Designing a minibinder for a Rachicladosporium F-box protein

The target is an F-box domain-containing protein from Rachicladosporium, possibly just one domain of it.

Target sequence: MSTRIPERRATLLTLPVEVRNEIYSYLLPKRHHLEKTTYIRGSSVSVSHRPPQGVLLLIHPVISQELFDYHRHVARYHLIISHGFALTGEDRDFNSIFTPDVLKCIRHLDIYILANAALLRSFPSETPETAWAEIGRRLEGLCKVFAHSPYLKRVNLRWFDGLPPGPTQLKLKILEVLGTLPREVSFVVDRACYARSFPDIHPPSKVLRQAVDEVIRRLNER

The site spans several strands, a short helical stretch and surrounding loops. The binder has 91 residues.

Starting binder: GVKYVVYILVIVNNELLEYEYDSKTDDPKELLKEFKKNLKKVIDELISQGYVDKVEPEDVEHAIKQFKELMKAAKKYGINAIVVIALLGLD

The predicted pose of the binder on its target:
Amino acid sequence: MSTRIPERRATLLTLPVEVRNEIYSYLLPKRHHLEKTTYIRGSSVSVSHRPPQGVLLLIHPVISQELFDYHRHVARYHLIISHGFALTGEDRDFNSIFTPDVLKCIRHLDIYILANAALLRSFPSETPETAWAEIGRRLEGLCKVFAHSPYLKRVNLRWFDGLPPGPTQLKLKILEVLGTLPREVSFVVDRACYARSFPDIHPPSKVLRQAVDEVIRRLNER
Amino acid sequence: GVKYVVYILVIVNNELLEYEYDSKTDDPKELLKEFKKNLKKVIDELISQGYVDKVEPEDVEHAIKQFKELMKAAKKYGINAIVVIALLGLD
């Protein structure tokens, strides 16, 4: 007598979603990938996971959509906003970097706000005030691109303030533009982020961190 | 005399580290050679101090490409400083 276990074919679509996501993690591994650079602007965009491309998108419509959904869920896009080369204004226009095809991939955006003394020393006409104003204008330009994104859900701010102490209100004012992002967007400040200047170690400004936290809390209550 | 000051700003983990060196040449080939040498020193020091286990080739290539473009911009605008910003060890 033959009791044969029926041949069971495990196709990708018959597996539980948890197992499918594990498979996707091997197809789209965490590997920092440089998406776009604007070297003159002191800005760059990178991502933690390369988006699905090529033959992966041709496998099956459901799988392709799930790969995109998986990528959007796990990927973190990284953008540096600094104040270097404020000579041309080109660093305030992010449309060439964040095209519609790129925007639809971005659910999590990490913004690195970088104010740095080496950049000031490199541009003698710059002051801490003009540096923060430029950061604000670049952030405004970024927010214009994302203002109507239905995909962006989370913005993580990483704050690297390596300039001499100055008016906290100027630094906080630049964050107000974040309020132009869709209401669905939540904001997080990474409290572990801080800048250290060589040759000495400067502790993070507690007053500034607390003030930034309060602005972010109010933005999240929109 | 000094023709350029080159800064290498590294964001690693939750820290910004600053490295700098002077260059006495304005020859693009020598500037690039010097940058690659100094970038290697920075990377070796970061690994030695335990900031990262390794640096991905893509991150090195990005820093080199950034330096090339900034060198052109510095010449175009008459700026005697080049500031390269490197993201290493992101998570």
């Amino acid at each position: 007598m033959s009791t044969r276990i029926p041949e069971r074919r495990a196709t990708l679509l018959t597996l539980p979603v948890e197992v499918r996501n594990e498979i996707y993690s091997y197809l789209l591994p965490k590997r920092h990938h440089l998406e776009k650079t604007t070297y003159i602007r002191g800005s760059s965009v990178s991502v933690s996971h390369r988006p699905p491309q090529g033959v992966l998108l041709l496998i099956h419509p459901v799988i392709s959509q799930e790969l995109f959904d998986y990528h959007r869920h796990v990927a973190r896009y990284h953008l540096i906003i600094s104040h270097g080369f404020a000579l041309t204004g080109e660093d305030r226009d992010f449309n060439s970097i964040f095209t519609p095809d790129v925007l639809k991939c971005i659910r999590h955006l990490d913004i690195y706000i970088l104010a740095n003394a080496a950049l000031l020393r490199s541009f003698p006409s710059e002051t801490p005030e003009t540096a923060w104003a430029e950061i604000g204008r670049r952030l405004e330009g970024l927010c214009k691109v994302f203002a109507h994104s239905p995909y962006l859900k989370r913005v993580n701010l990483r704050w690297f303030d390596g300039l001499p102490p100055g008016p906290t209100q100027l630094k906080l004012k630049i964050l107000e533009v974040l309020g132009t992002l869709p209401r669905e967007v939540s904001f997080v400040v990474d409290r572990a982020c801080y800048a250290r200047s060589f040759p000495d170690i400067h502790p993070p400004s507690k007053v500034l961190r607390q003030a930034v936290d309060e602005v972010i809390r109010r933005l999240n209550e929109r | 005399g000094v023709k350029y000051v080159v800064y290498i700003l590294v964001i690693v983990n939750n820290e910004l580290l600053e490295y700098e060196y002077d260059s006495k040449t304005d020859d693009p080939k020598e500037l690039l050679k010097e940058f690659k040498k100094n970038l290697k020193k920075v990377i070796d020091e970061l690994i030695s101090q335990g900031y990262v286990d390794k640096v991905e080739p893509e991150d090195v290539e990005h820093a080199i490409k950034q330096f090339k473009e900034l060198m052109k911009a510095a010449k175009k605008y008459g700026i005697n400083a080049i500031v390269v910003i490197a993201l290493l060890g992101l998570d």

Every structure and every effect on binding here is computed, not measured. Each step alters the best design so far and is compared with it.

1. Q: Would the I85M, L90F variant bind less well than the starting design? A: Yes, less well, by prediction. In the binder's third strand, I85 rests on target I80 and L114, while M85 keeps only I80. In the final loop, F90 retains target H32 and H78 but loses Y112. Reduced hydrophobic packing may be the cost, and neither substitution is kept.

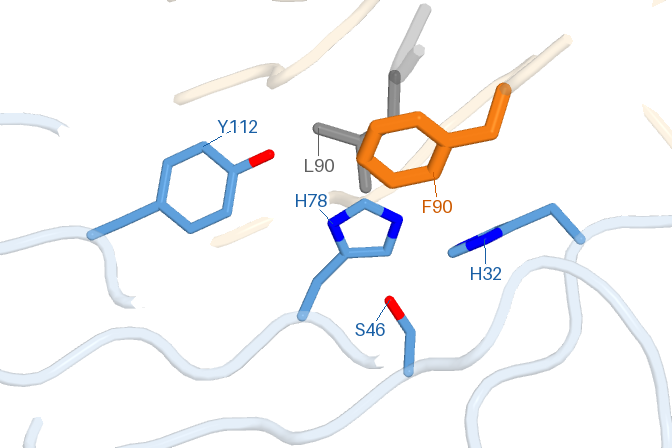
L90F near target H32, H78 and Y112, with the old side chain gray, the new one orange and the target blue. Only one of the repeated predictions is pictured each time, with dashes for its possible hydrogen bonds; the text follows the consensus of the predictions, so the two can differ.

2. Q: Does the L9V, D91V variant hold the target more tightly? A: Seemingly not; its predicted grip loosens. In the binder's first strand, L9 lies against target N116, whereas the shorter valine only grazes L114. Terminal V91 gains a backbone hydrogen bond to target K30, apparently too little to compensate. Both are dropped.

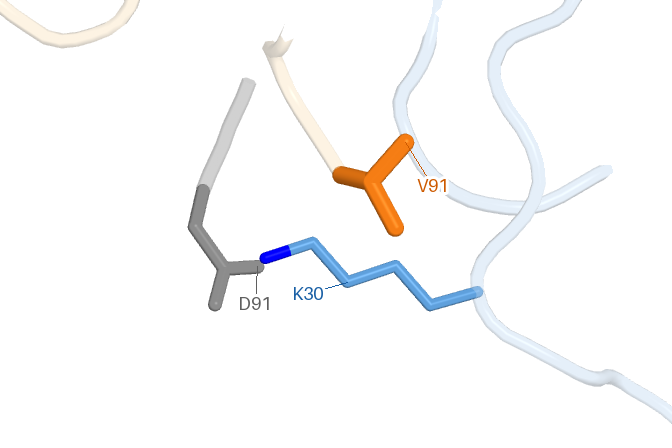
D91V beside target K30, with the old binder laid onto the new pose.

3. Q: Do N14L and E69V damage binding? A: They don't; predicted binding is stable. Binder loop residue 14 keeps target A192 but loses C193, while V69, in the second helix, settles against target Y39. The loss and gain may cancel, and the pair is not adopted.

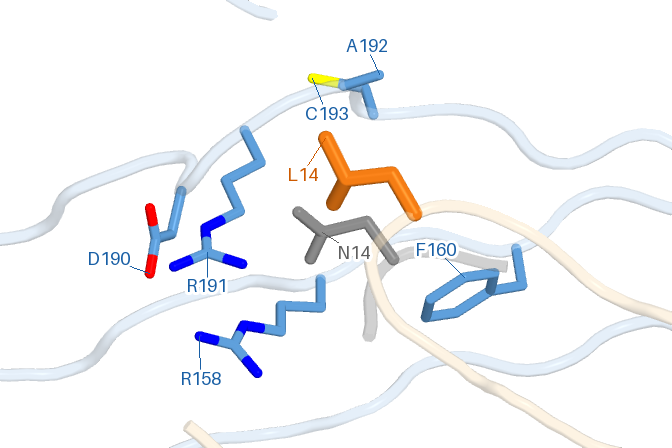
N14L near target R158, F160, A192 and C193.

4. Q: Would P57E and L90V leave the binder binding any differently? A: Yes, more strongly, in the model. Position 57, in the binder's second helix, has no lasting target contact before or after. V90 keeps target H32 and H78 but gives up Y112, and binder Y7 gains packing against target R121. Replacing proline could steady the helix, but the contacts do not clearly explain the gain. Both substitutions carry forward.

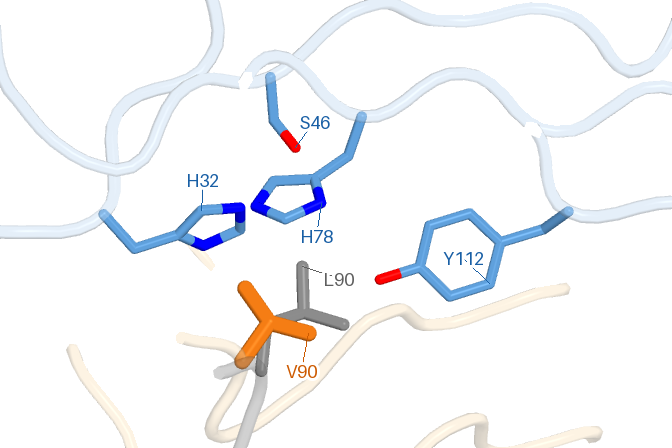
L90V among target H32, S46, H78 and Y112.

5. Q: Would the D59N, D91E variant bind less well than the best design so far? A: No, it is predicted to bind about as well. In the binder's second helix, N59 preserves the hydrogen bond to target H32, though not the packing. Position 91 only brushes the target with either acid. These conservative substitutions seem tolerated, but are not kept.

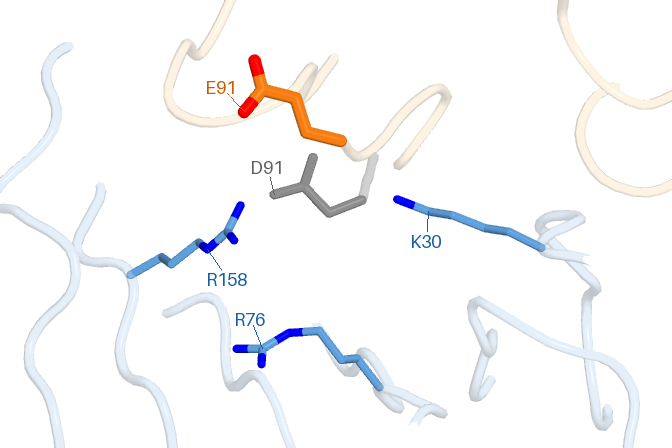
D91E near target K30, R76 and R158.

6. Q: Does the Y51F, D91S variant grip more tightly? A: Seemingly not; the modelled hold weakens. Binder loop residue Y51 hardly reaches target R196, whereas F51 presses against R196 and F198. S91 remains peripheral. Elsewhere, binder Y7, H62 and V83 lose packing against target R121, Y39 and A118, respectively, which may outweigh the gain. Both are discarded.

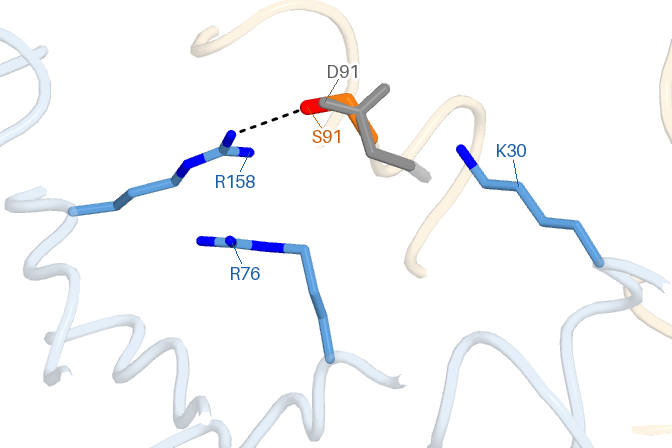
D91S near target K30, R76 and R158.

7. Q: Do L9T and D59N harm binding? A: They do; predicted binding suffers. Binder T9 trades packing against target N116 for a hydrogen bond, and this time N59 loses its bond to target H32. Since D59N was tolerated in step 5, suspicion falls on losing leucine's nonpolar bulk, though neither is tested alone. The pair is dropped.

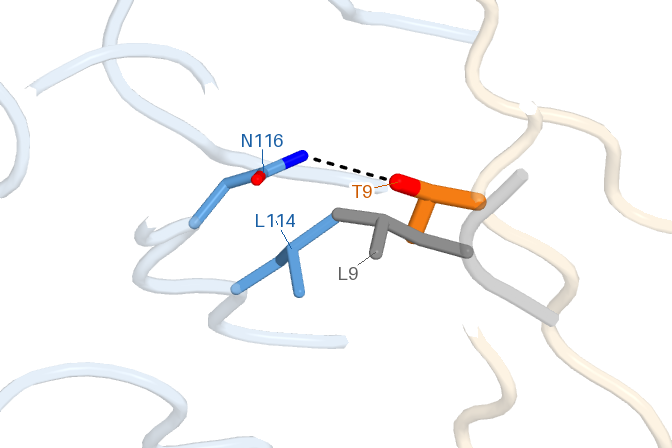
L9T beside target L114 and N116.

8. Q: Would E15Q and E18A make any difference to binding? A: Yes, it is predicted to be weaker. Both sit in the binder's second strand. Neutral Q15 loses the salt bridge and packing that E15 has with target R196. A18 gains a backbone hydrogen bond with R196 and contact with target S197. Binder E45 also pairs with R196, but apparently these gains fall short. Neither is kept.

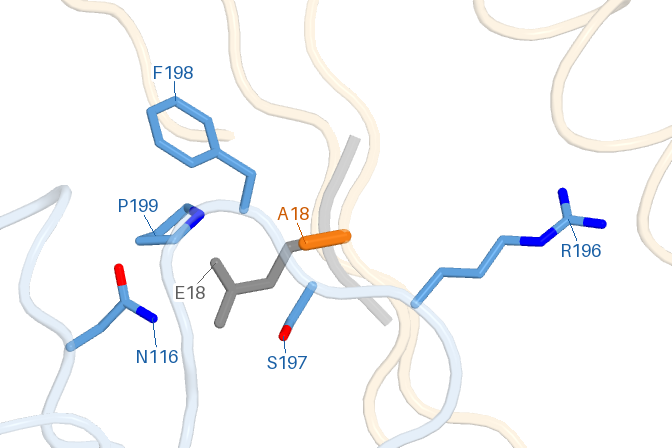
E18A near target N116, R196, S197 and F198.

9. Q: Would the Y7H, L9R variant bind less well? A: Yes, far less well, by prediction. In the binder's first strand, H7 keeps target A118 but loses tyrosine's packing and hydrogen bond with R121. R9 hydrogen-bonds to target N116 instead of packing there. Stripping nonpolar surface from neighboring positions probably hurts, and both are rejected.

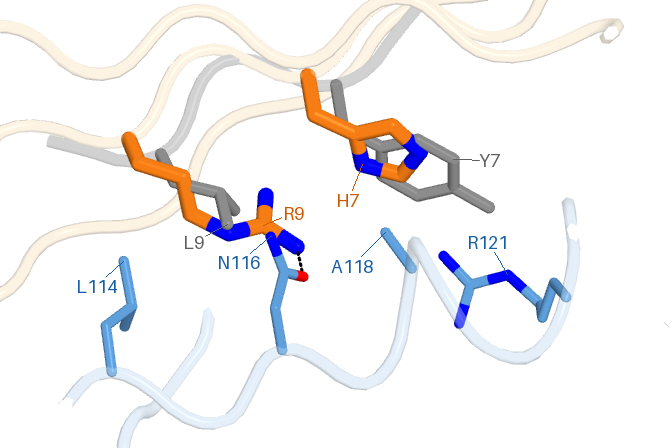
Y7H and L9R facing target L114, N116, A118 and R121.

10. Q: Does the N14G, A81N variant hold on more tightly? A: Seemingly yes, according to the prediction. Binder G14 gives up hydrogen bonds to target R158 and D190 and packing against A192 and C193. N81, in the third strand, touches target S122 as alanine does. Farther away, binder E56 and E58 gain contacts with target R31, H32 and H33. Glycine may relax its loop and let the binder reseat, but neither substitution can be credited alone. Both join the best design so far.

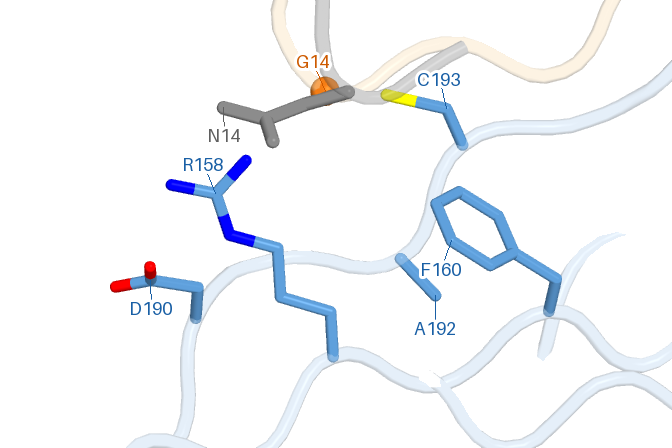
N14G near target R158, D190, A192 and C193.

11. Q: Do E56Y and A73E damage binding? A: They don't; computed binding holds steady. Binder loop residue Y56 adds target K30 to its contact with R31. In the second helix, E73 exchanges packing against target F85 for a salt bridge with R41, while binder I79 also loses F85. The trade seems even, and neither is adopted.

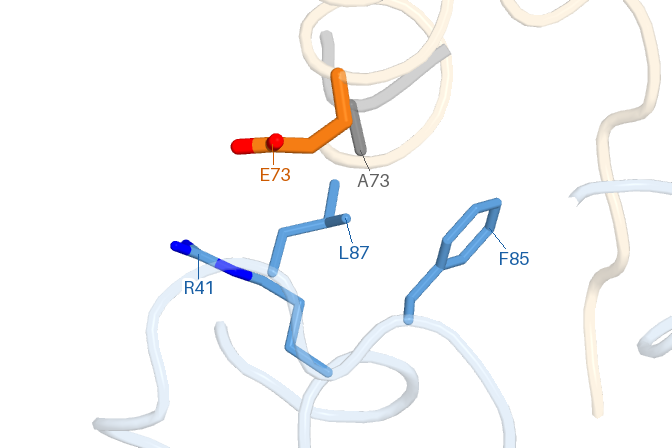
A73E near target R41, F85 and L87.

12. Q: Would N81I and V90A change how well the binder binds? A: Yes, it is expected to bind far more weakly. Beforehand, binder N81 meets target S122 and V90 meets H78. The variant cannot be placed reliably, so its contacts offer no explanation. Isoleucine may fit poorly, or alanine may be too small. Both are discarded.

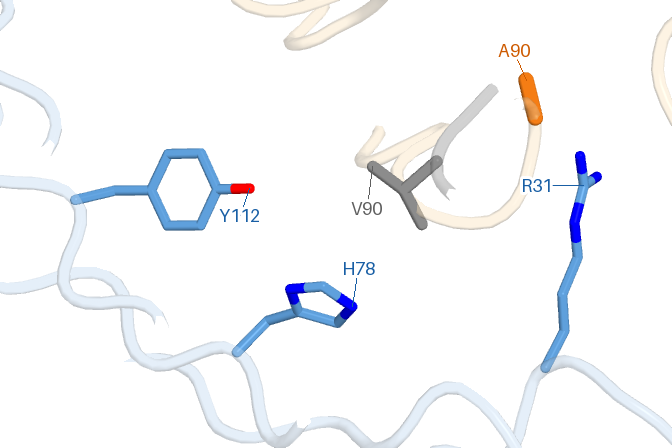
V90A with target R31, H78 and Y112.

13. Q: Would the E18Q, N81T variant bind less well than the best design so far? A: Yes, the model has it binding less well. Binder Q18 stays against target F198 but loses glutamate's hydrogen bond to S197, while T81 still meets target S122. The missing bond may matter, as may threonine's branched shape. Neither is kept.

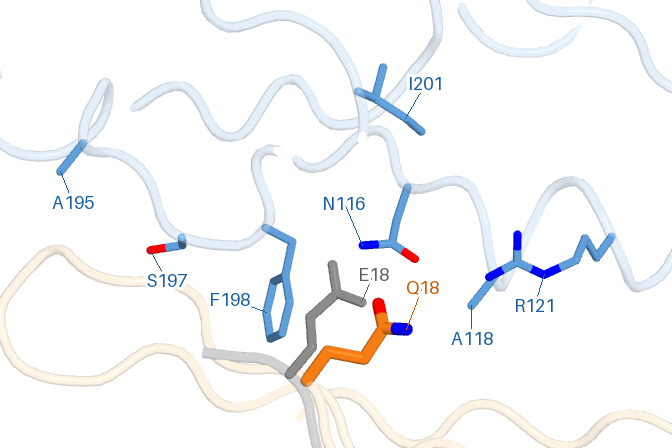
E18Q near target N116, R121, S197 and F198.

14. Q: Does the K76R, I85Y variant cling more tightly? A: Seemingly not; its predicted grip loosens greatly. In the binder's second helix, R76 loses lysine's salt bridge with target E90. Y85 keeps target I80 and L114, adds Y39 and G42, and hydrogen-bonds to S82. Despite these extra contacts, the large ring may disturb the fit, and the lost bridge may add to the cost. Both are dropped.

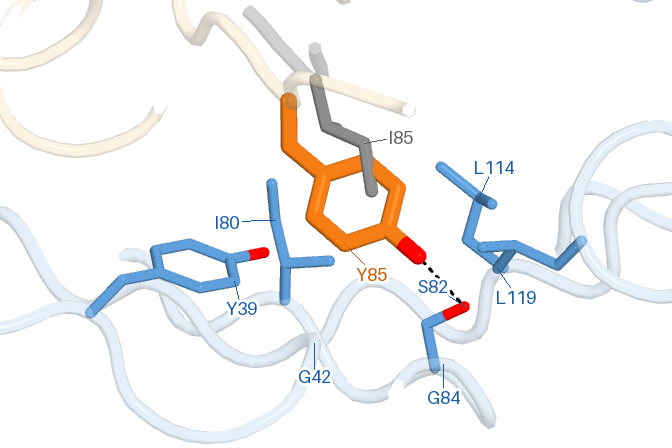
I85Y among target Y39, G42, I80, S82 and L114.

15. Q: Do G1S and N81D harm binding? A: They do; predicted binding suffers badly. Binder position 1 stays clear of the target, which points toward D81. It leaves target S122 for a salt bridge with R121, while binder E56 and E58 lose their contacts with target R31 to H33. The new attraction may pull the binder out of position. Neither is kept.

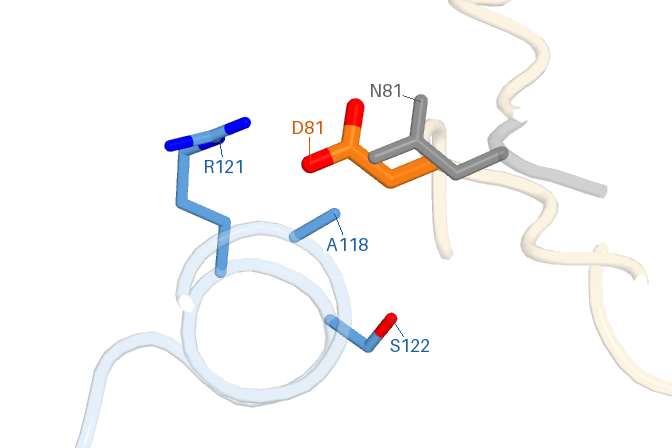
N81D beside target A118, R121 and S122.

The best design overall comes from step 10 and carries N14G, P57E, A81N and L90V. It is predicted to bind far better than the start, with a confidently modelled interface.

Final binder: GVKYVVYILVIVNGELLEYEYDSKTDDPKELLKEFKKNLKKVIDELISQGYVDKVEEEDVEHAIKQFKELMKAAKKYGINNIVVIALLGVD

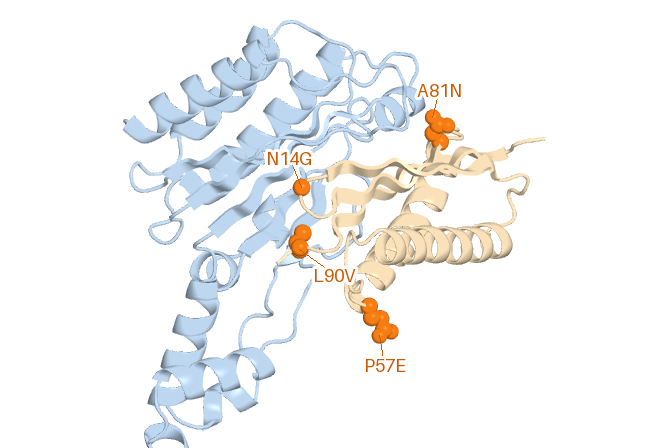
The final complex, with the target pale blue, the binder pale orange and side chains that differ from the start as orange spheres.

What does this target want? The predictions favor a largely nonpolar strand face: binder Y7 against target A118 and F198, L9 against N116, and I11, L16, V83, I85 and L87 covering the patch around I80, Y112, L114, L119 and F160. Binder L70, A73, Y77 and I79 gather around target F85.

Polar side chains suit the edges, with binder E18 at target S197, E58, D59 and H62 along the loop from R31 to E35, and K76 at E90. The predictions also favor glycine at binder position 14, glutamate at 57, neutral asparagine at 81 and medium-sized valine at 90, although all arrived in pairs.

With the same caution about paired substitutions, they disfavor shorter or polar residues at 9, histidine at 7, methionine or tyrosine at 85, removing the acids at 15 and 18, branched or acidic residues at 81, and phenylalanine or alanine at 90. A new hydrogen bond or salt bridge appears to be no guarantee of improvement when existing contacts are lost.